# Fitting a helical minibinder to a TM2 domain-containing protein

This site on a TM2 domain-containing protein from the Terrabacteria group is mostly hydrophobic helix surface, with a glutamate and few other polar groups. A binder has to cover those greasy side chains while satisfying any polar atoms it buries.

Target: MPQNTVSYNTYTANAQKSKITGGILGIFLGMFGVHNFYLGYTGKAVAQLLLTLLSCFMLSPITEIWGLIEGIMILAGSISTDGKGVPLKD

Starting 83-residue minibinder: NQEEEEEREERRERKKRIIDIIEELVDIKIEIMEDIIEFIHFLFSKNYNPKLAEEYYNYFQNWLKIRRKIVKEILKFLREELQ

Modelled complex:
């Protein structure tokens, strides 16, 4: 019995993230990096959040566009894994 | 291989529907952002500094125009990929 089967089930069952959830978060809350927090891309998420908050929202158009593009890519299937490499579920 | 062709057509139709849903979600977000920008403009104009409120309004409105252009190009690219 392959040992990878147990590891695969652990990743899939316990931590699998949704493309729909991640994509909607990117489109609507992208300037705070919420979708990247959800997916586990924590470094990127913190950068998006800090750029928005520390600039007093003056850089929020840039972080918003950044998160929007990522949200569209998630829904369109171009981003198909979370920050740990686990495939996103539909 | 007719079954493989049929599955490929169904995937194409699903992708087309996903692109349409993305467009609608983005349109809803833009409408909400316009309302928020106008509300903040009103509050700042009445309660703080009208000249600064006008500058922020123009700044964020210009970025919304850029966002619309970027979304239009991304959706055009995704739809052309279906061809």
């Amino acid at each position: 019995m392959p040992q990878n089967t147990v590891s695969y089930n652990t990743y899939t069952a316990n931590a699998q993230k949704s493309k729909i959830t991640g994509g909607i978060l990117g489109i609507f809350l992208g300037m705070f990096g919420v979708h990247n927090f959800y997916l586990g891309y924590t470094g990127k998420a913190v950068a998006q959040l800090l750029l928005t908050l520390l600039s007093c929202f003056m850089l929020s158009p840039i972080t918003e566009i950044w998160g929007l593009i990522e949200g569209i890519m998630i829904l369109a299937g171009s981003i198909s894994t979370d920050g740990k490499g686990v495939p996103l579920k539909d | 291989n007719q079954e493989e062709e049929e599955e490929r057509e169904e995937r194409r139709e699903r992708k087309k529907r996903i692109i349409d849903i993305i467009e609608e979600l983005v349109d809803i977000k833009i409408e909400i952002m316009e309302d928020i920008i106008e509300f903040i403009h009103f509050l700042f104009s009445k309660n703080y500094n009208p000249k600064l409120a006008e500058e922020y309004y123009n700044y964020f409105q210009n970025w919304l125009k850029i966002r619309r252009k970027i979304v239009k190009e991304i959706l055009k690219f995704l739809r052309e990929e279906l061809q």

All structures and effects here are computed, not measured. Each variant is compared with the baseline, the best design up to that point.

## M33F

Binder M33, in helix 1, has no persistent target contact. Even so, phenylalanine is predicted to impair binding severely, and no reliable complex emerges. The contacts don't explain this, though a rigid ring might disturb the binder's own packing.

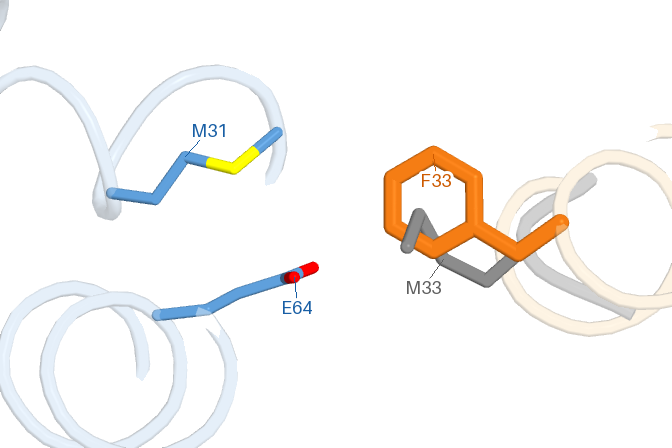
M33F near target M31 and E64, with the old side chain gray, the new one orange and target residues blue. In every panel, a dashed line is a polar contact in that particular model; the text counts only contacts that most of the models share.

## V71G

Binder V71, in helix 2, rests against target L68. Glycine is predicted to be strongly deleterious, leaving the binder without a dependable placement. Losing a hydrophobic contact and loosening the helix may be more than this starting design tolerates.

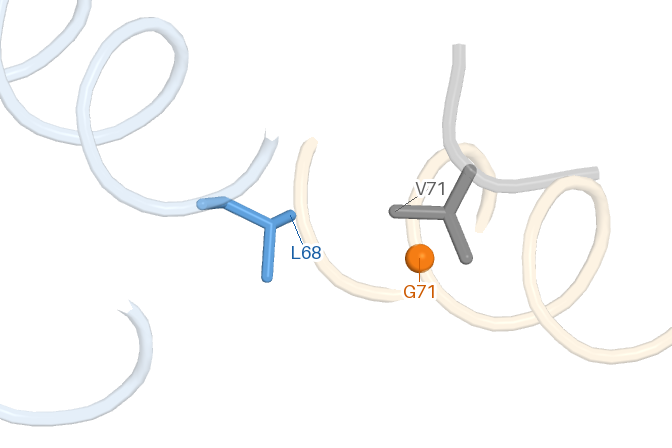
V71G beside target L68.

## I22K/L25V/I28L

In binder helix 1, I22 meets target I72 and L75, L25 meets target I27 and F28, and I28 also touches that phenylalanine. The trio is predicted to weaken binding greatly, and the docking becomes uncertain. Lysine on a nonpolar patch is a plausible culprit, but its effect isn't isolated.

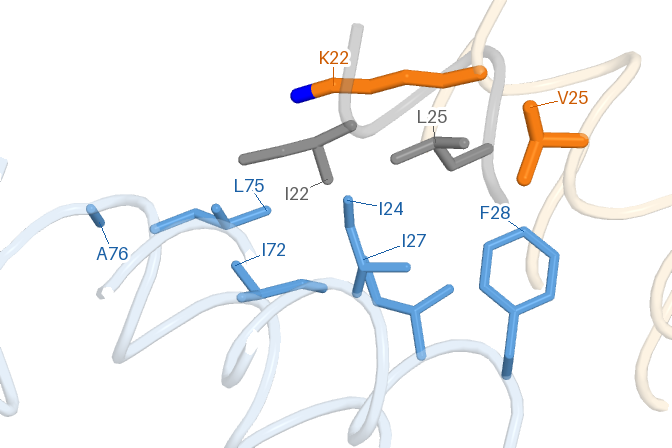
L25V and I22K with target I24, I27, F28, I72, L75 and A76.

## I22V/K29F/I32L

Binder I22 covers target I72 and L75, while I32 grazes target F28. Between them, K29 lies on that ring, hydrogen-bonds to the backbone of target I27 and F28, and pairs with target E64. This variant is expected to hurt badly and yields no trustworthy pose. Phenylalanine cannot replace lysine's polar bonds, which may contribute.

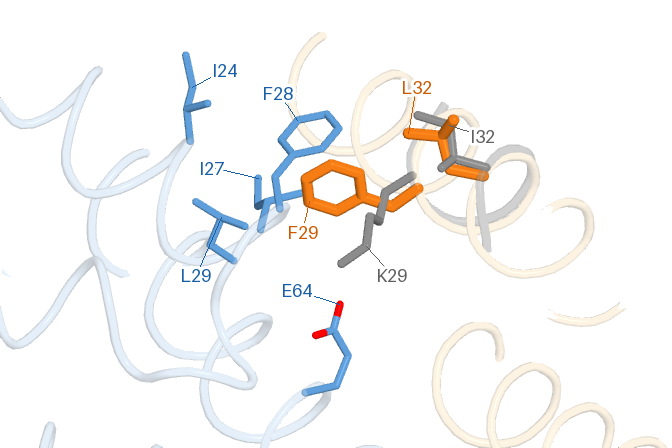
K29F and I32L, overlaid on the earlier pose, with target I24, I27, F28, L29 and E64.

## L25Y/K29Y/R67S

Binder L25 contacts target I27 and F28, K29 and R67 both form salt bridges to target E64, and R67 also touches target L68. Together the substitutions are predicted to diminish binding sharply, with no convincing complex. The glutamate loses both positive partners, although the added bulk could also matter.

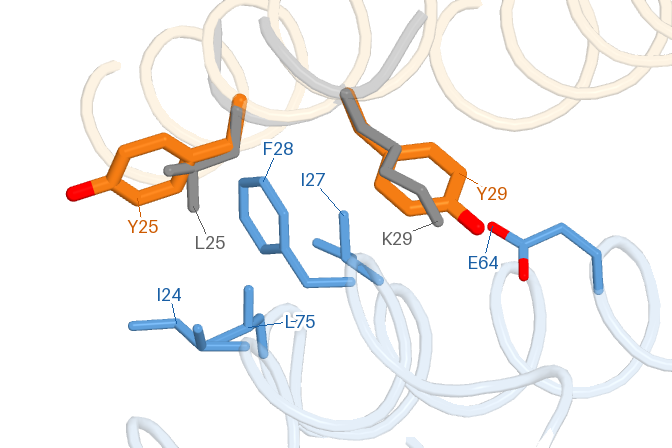
K29Y and L25Y, overlaid on the earlier pose, with target I24, I27, F28, E64 and L75.

## L25D

Binder L25 sits against target I27 and F28. Aspartate is predicted to be highly deleterious, and no clear binding mode remains. Burying a carboxylate against hydrocarbon probably costs too much.

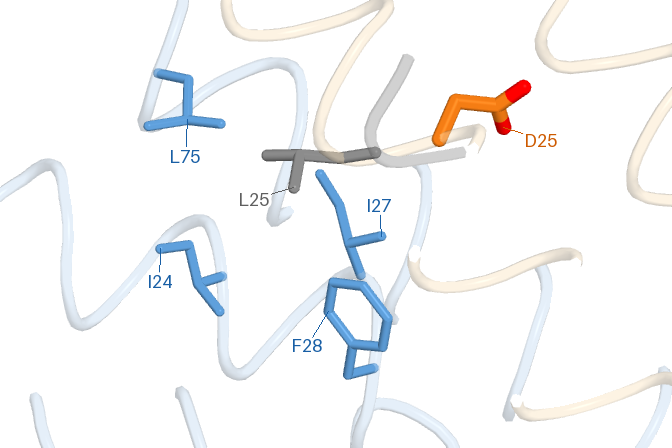
L25D, overlaid on the earlier pose, with target I24, I27, F28 and L75.

## L78Y

Near the end of helix 2, binder L78 touches target A76. Tyrosine is predicted to boost binding greatly, and this becomes the baseline.

The ring retains that contact and reaches target I72, and the residue hydrogen-bonds to target S78. Tyrosine likely suits this spot because hydrophobic helix gives way to a polar loop residue. Binder I22 also gains target A76, and V26 gains target L68 and I72. Meanwhile, binder K29 loses its bond to target I27, and R67 its salt bridge.

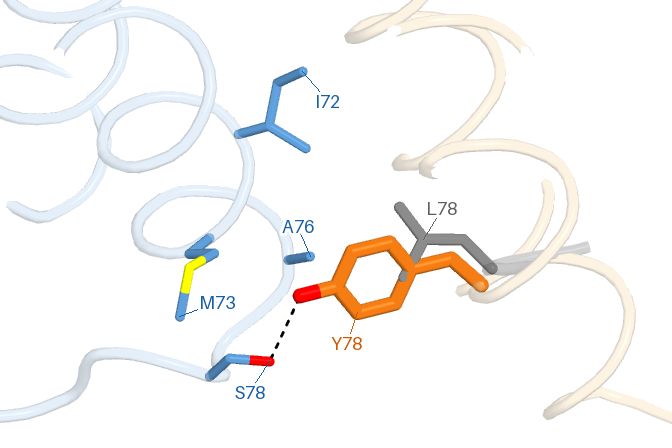
L78Y with target I72, M73, A76 and S78.

## I74L

Binder I74, in helix 2, lies against target I69 and I72. Leucine is predicted to be neutral, so isoleucine stays. The same two contacts persist, suggesting that either branching pattern fits.

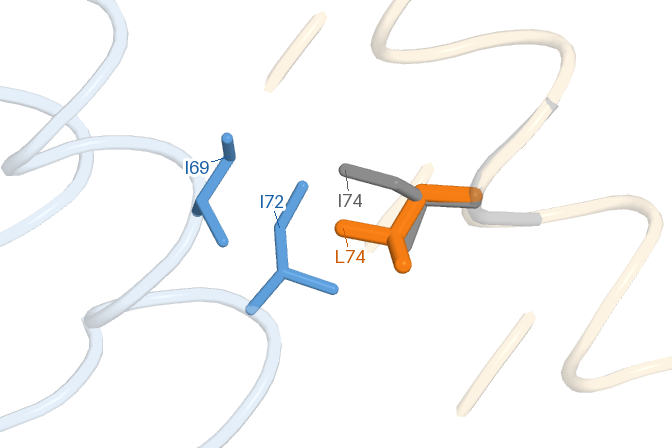
I74L with target I69 and I72.

## L25I/Y59F/I74D

Binder L25 touches target I27 and F28, Y59 hydrogen-bonds to the backbone of target M58, and I74 covers target I69 and I72. The combination is predicted to impair binding heavily, and the pose is unresolved. A charge between isoleucines and a missing hydroxyl are both suspects, and the reshaped leucine can't be excluded.

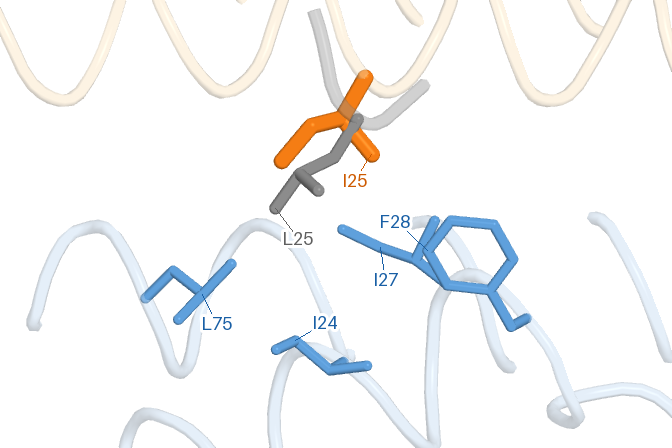
L25I, overlaid on the earlier pose, with target I24, I27, F28 and L75.

## I22V/I28P/I66L

Binder I22 now spans target I72, L75 and A76, I28 meets target F28, and I66 brushes target I65. These substitutions are expected to hurt considerably, giving no credible arrangement. Proline may disrupt helix 1, though the blame could be shared.

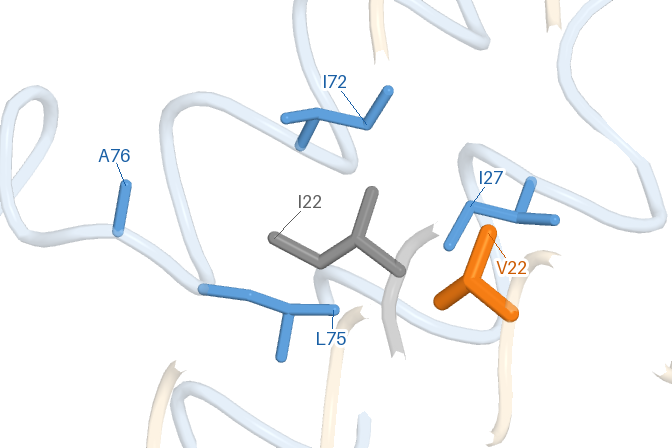
I22V with target I27, I72, L75 and A76.

## V71G with Y78 present

Binder V71 still leans on target L68. In this background glycine is predicted to improve binding, and it joins the baseline.

G71 only skims that leucine, but binder R67 recovers its salt bridge to target E64 and hydrogen-bonds to the backbone of target I27 and E64. Binder V26 loses target I27. Perhaps Y78 anchors the helix well enough for the freed space to let R67 settle. The two V71G variants differ only by L78Y, so this substitution's predicted effect depends on context.

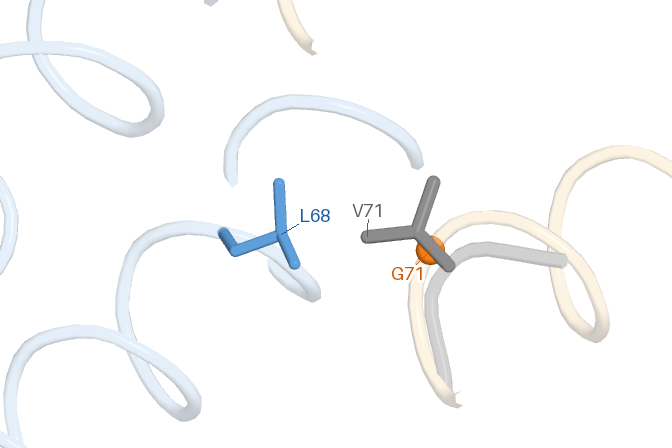
V71G beside target L68.

## L25Y

In the current baseline, binder L25 contacts only target F28. Tyrosine is predicted to weaken binding substantially, despite keeping that contact and adding target I24. The large, polar-tipped ring may fit poorly here, so touching more residues need not help.

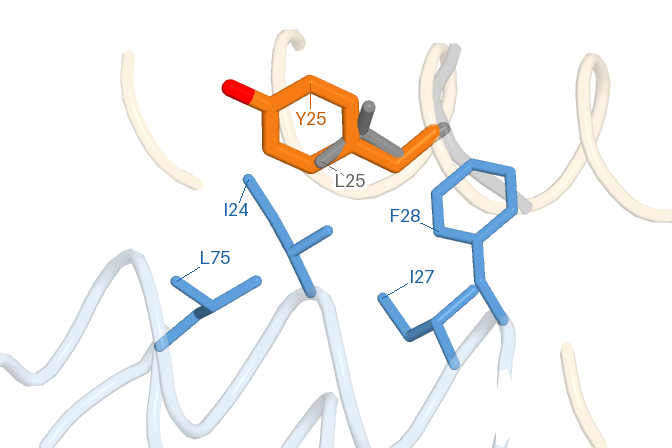
L25Y with target I24, I27, F28 and L75.

## I19L

Binder I19, in helix 1, makes no lasting target contact. Leucine is predicted to leave binding essentially unchanged and isn't kept. It also stays off the target, which likely explains the tolerance, although binder K15 gains a hydrogen bond to the backbone of target A76.

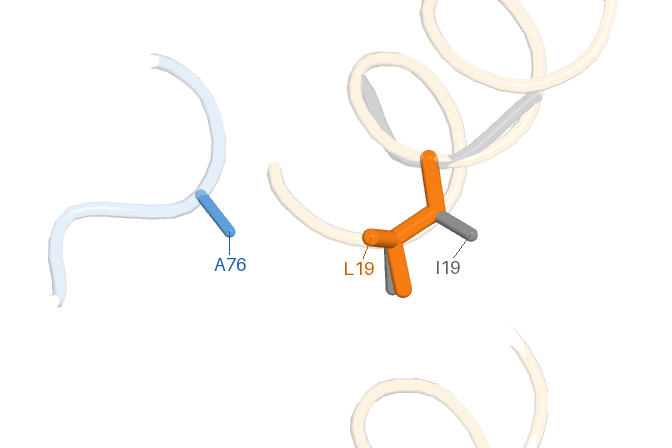
I19L near target A76.

## I66F

Binder I66, in helix 2, makes only glancing contact with target I65. Phenylalanine is predicted to diminish binding markedly. The ring gets no better purchase, and despite gains at binder K29 and W63, three interactions disappear: binder I32 with target F28, Y59's hydrogen bond to target M58, and binder F60 with target P61. The extra bulk may shift the binder's seating.

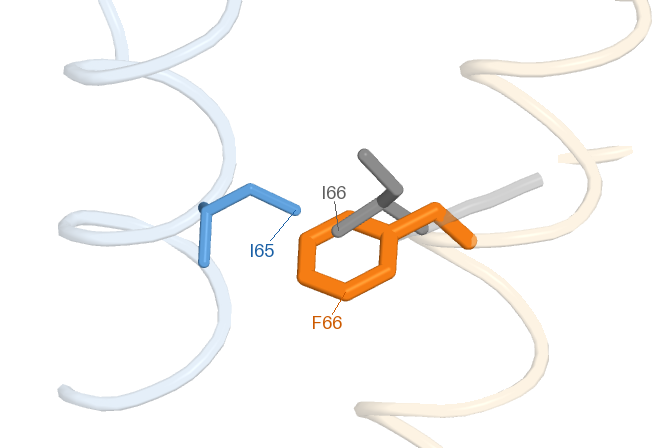
I66F beside target I65.

## W63G

Binder W63, in helix 2, spreads across target P61, I62 and I65. Glycine is expected to hurt, and tryptophan stays. G63 scarcely reaches the proline, and binder R67 loses its backbone bond to target E64. New contacts from binder V26, K29 and Y59 apparently cannot replace the indole's broad coverage.

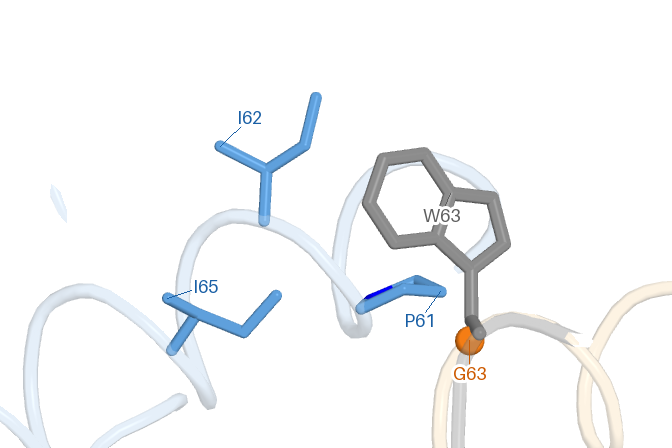
W63G with target P61, I62 and I65.

## F39E/I40G/F60Y

Binder F39 and I40, in helix 1, have no regular target contacts, while F60 in helix 2 touches target M58 and P61. The set is predicted to be beneficial, and all three are carried forward.

E39 and G40 remain off the target. Y60 keeps target P61 and trades the M58 contact for a hydrogen bond to the backbone of target F57. That bond is an appealing explanation, but no variant separates the three substitutions.

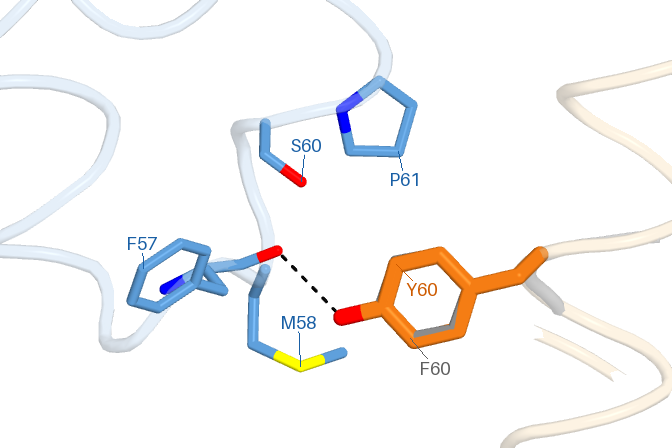
F60Y with target F57, M58, S60 and P61.

## The resulting design

The best design combines F39E/I40G/F60Y/V71G/L78Y. It has a confidently modelled interface and is predicted to bind far better than the start.

Final sequence: NQEEEEEREERRERKKRIIDIIEELVDIKIEIMEDIIEEGHFLFSKNYNPKLAEEYYNYYQNWLKIRRKIGKEILKFYREELQ

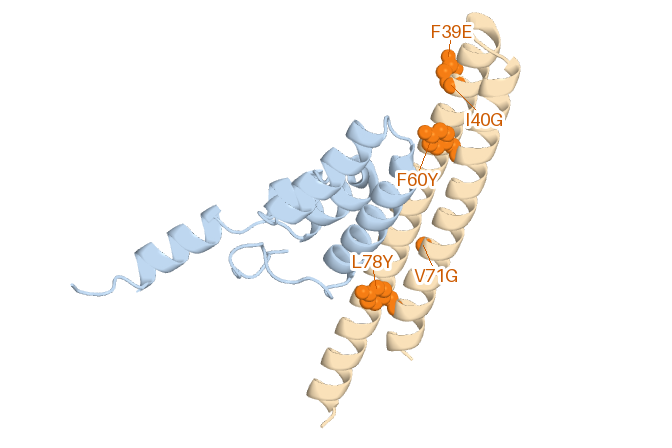
The final complex, target pale blue and binder pale orange, with side chains that differ from the start as orange spheres.

## What this target wants

The predictions favor a hydrophobic center with hydrogen-bonding aromatics at its ends. Binder L25, I28 and I32 surround target F28, while binder I22, V26, I70 and I74 cover the target helix from I65 to A76. These positions appear to suit aliphatic side chains, with leucine preferred at 25 and either leucine or isoleucine at 74. Binder position 63 favors tryptophan's broad ring over glycine.

At one end, binder Y78 reaches target S78, the best-supported single gain. At the other, binder Y56 touches target M58, and Y59 and Y60 bond to the target's loop backbone. Positive side chains at binder 29 and 67 serve target E64 and nearby backbone, though neither was tested alone.

The predictions argue against charge on the greasy patches, tyrosine at binder 25, and phenylalanine at 33 or 66. They favor glycine at binder 71 only once Y78 is in place.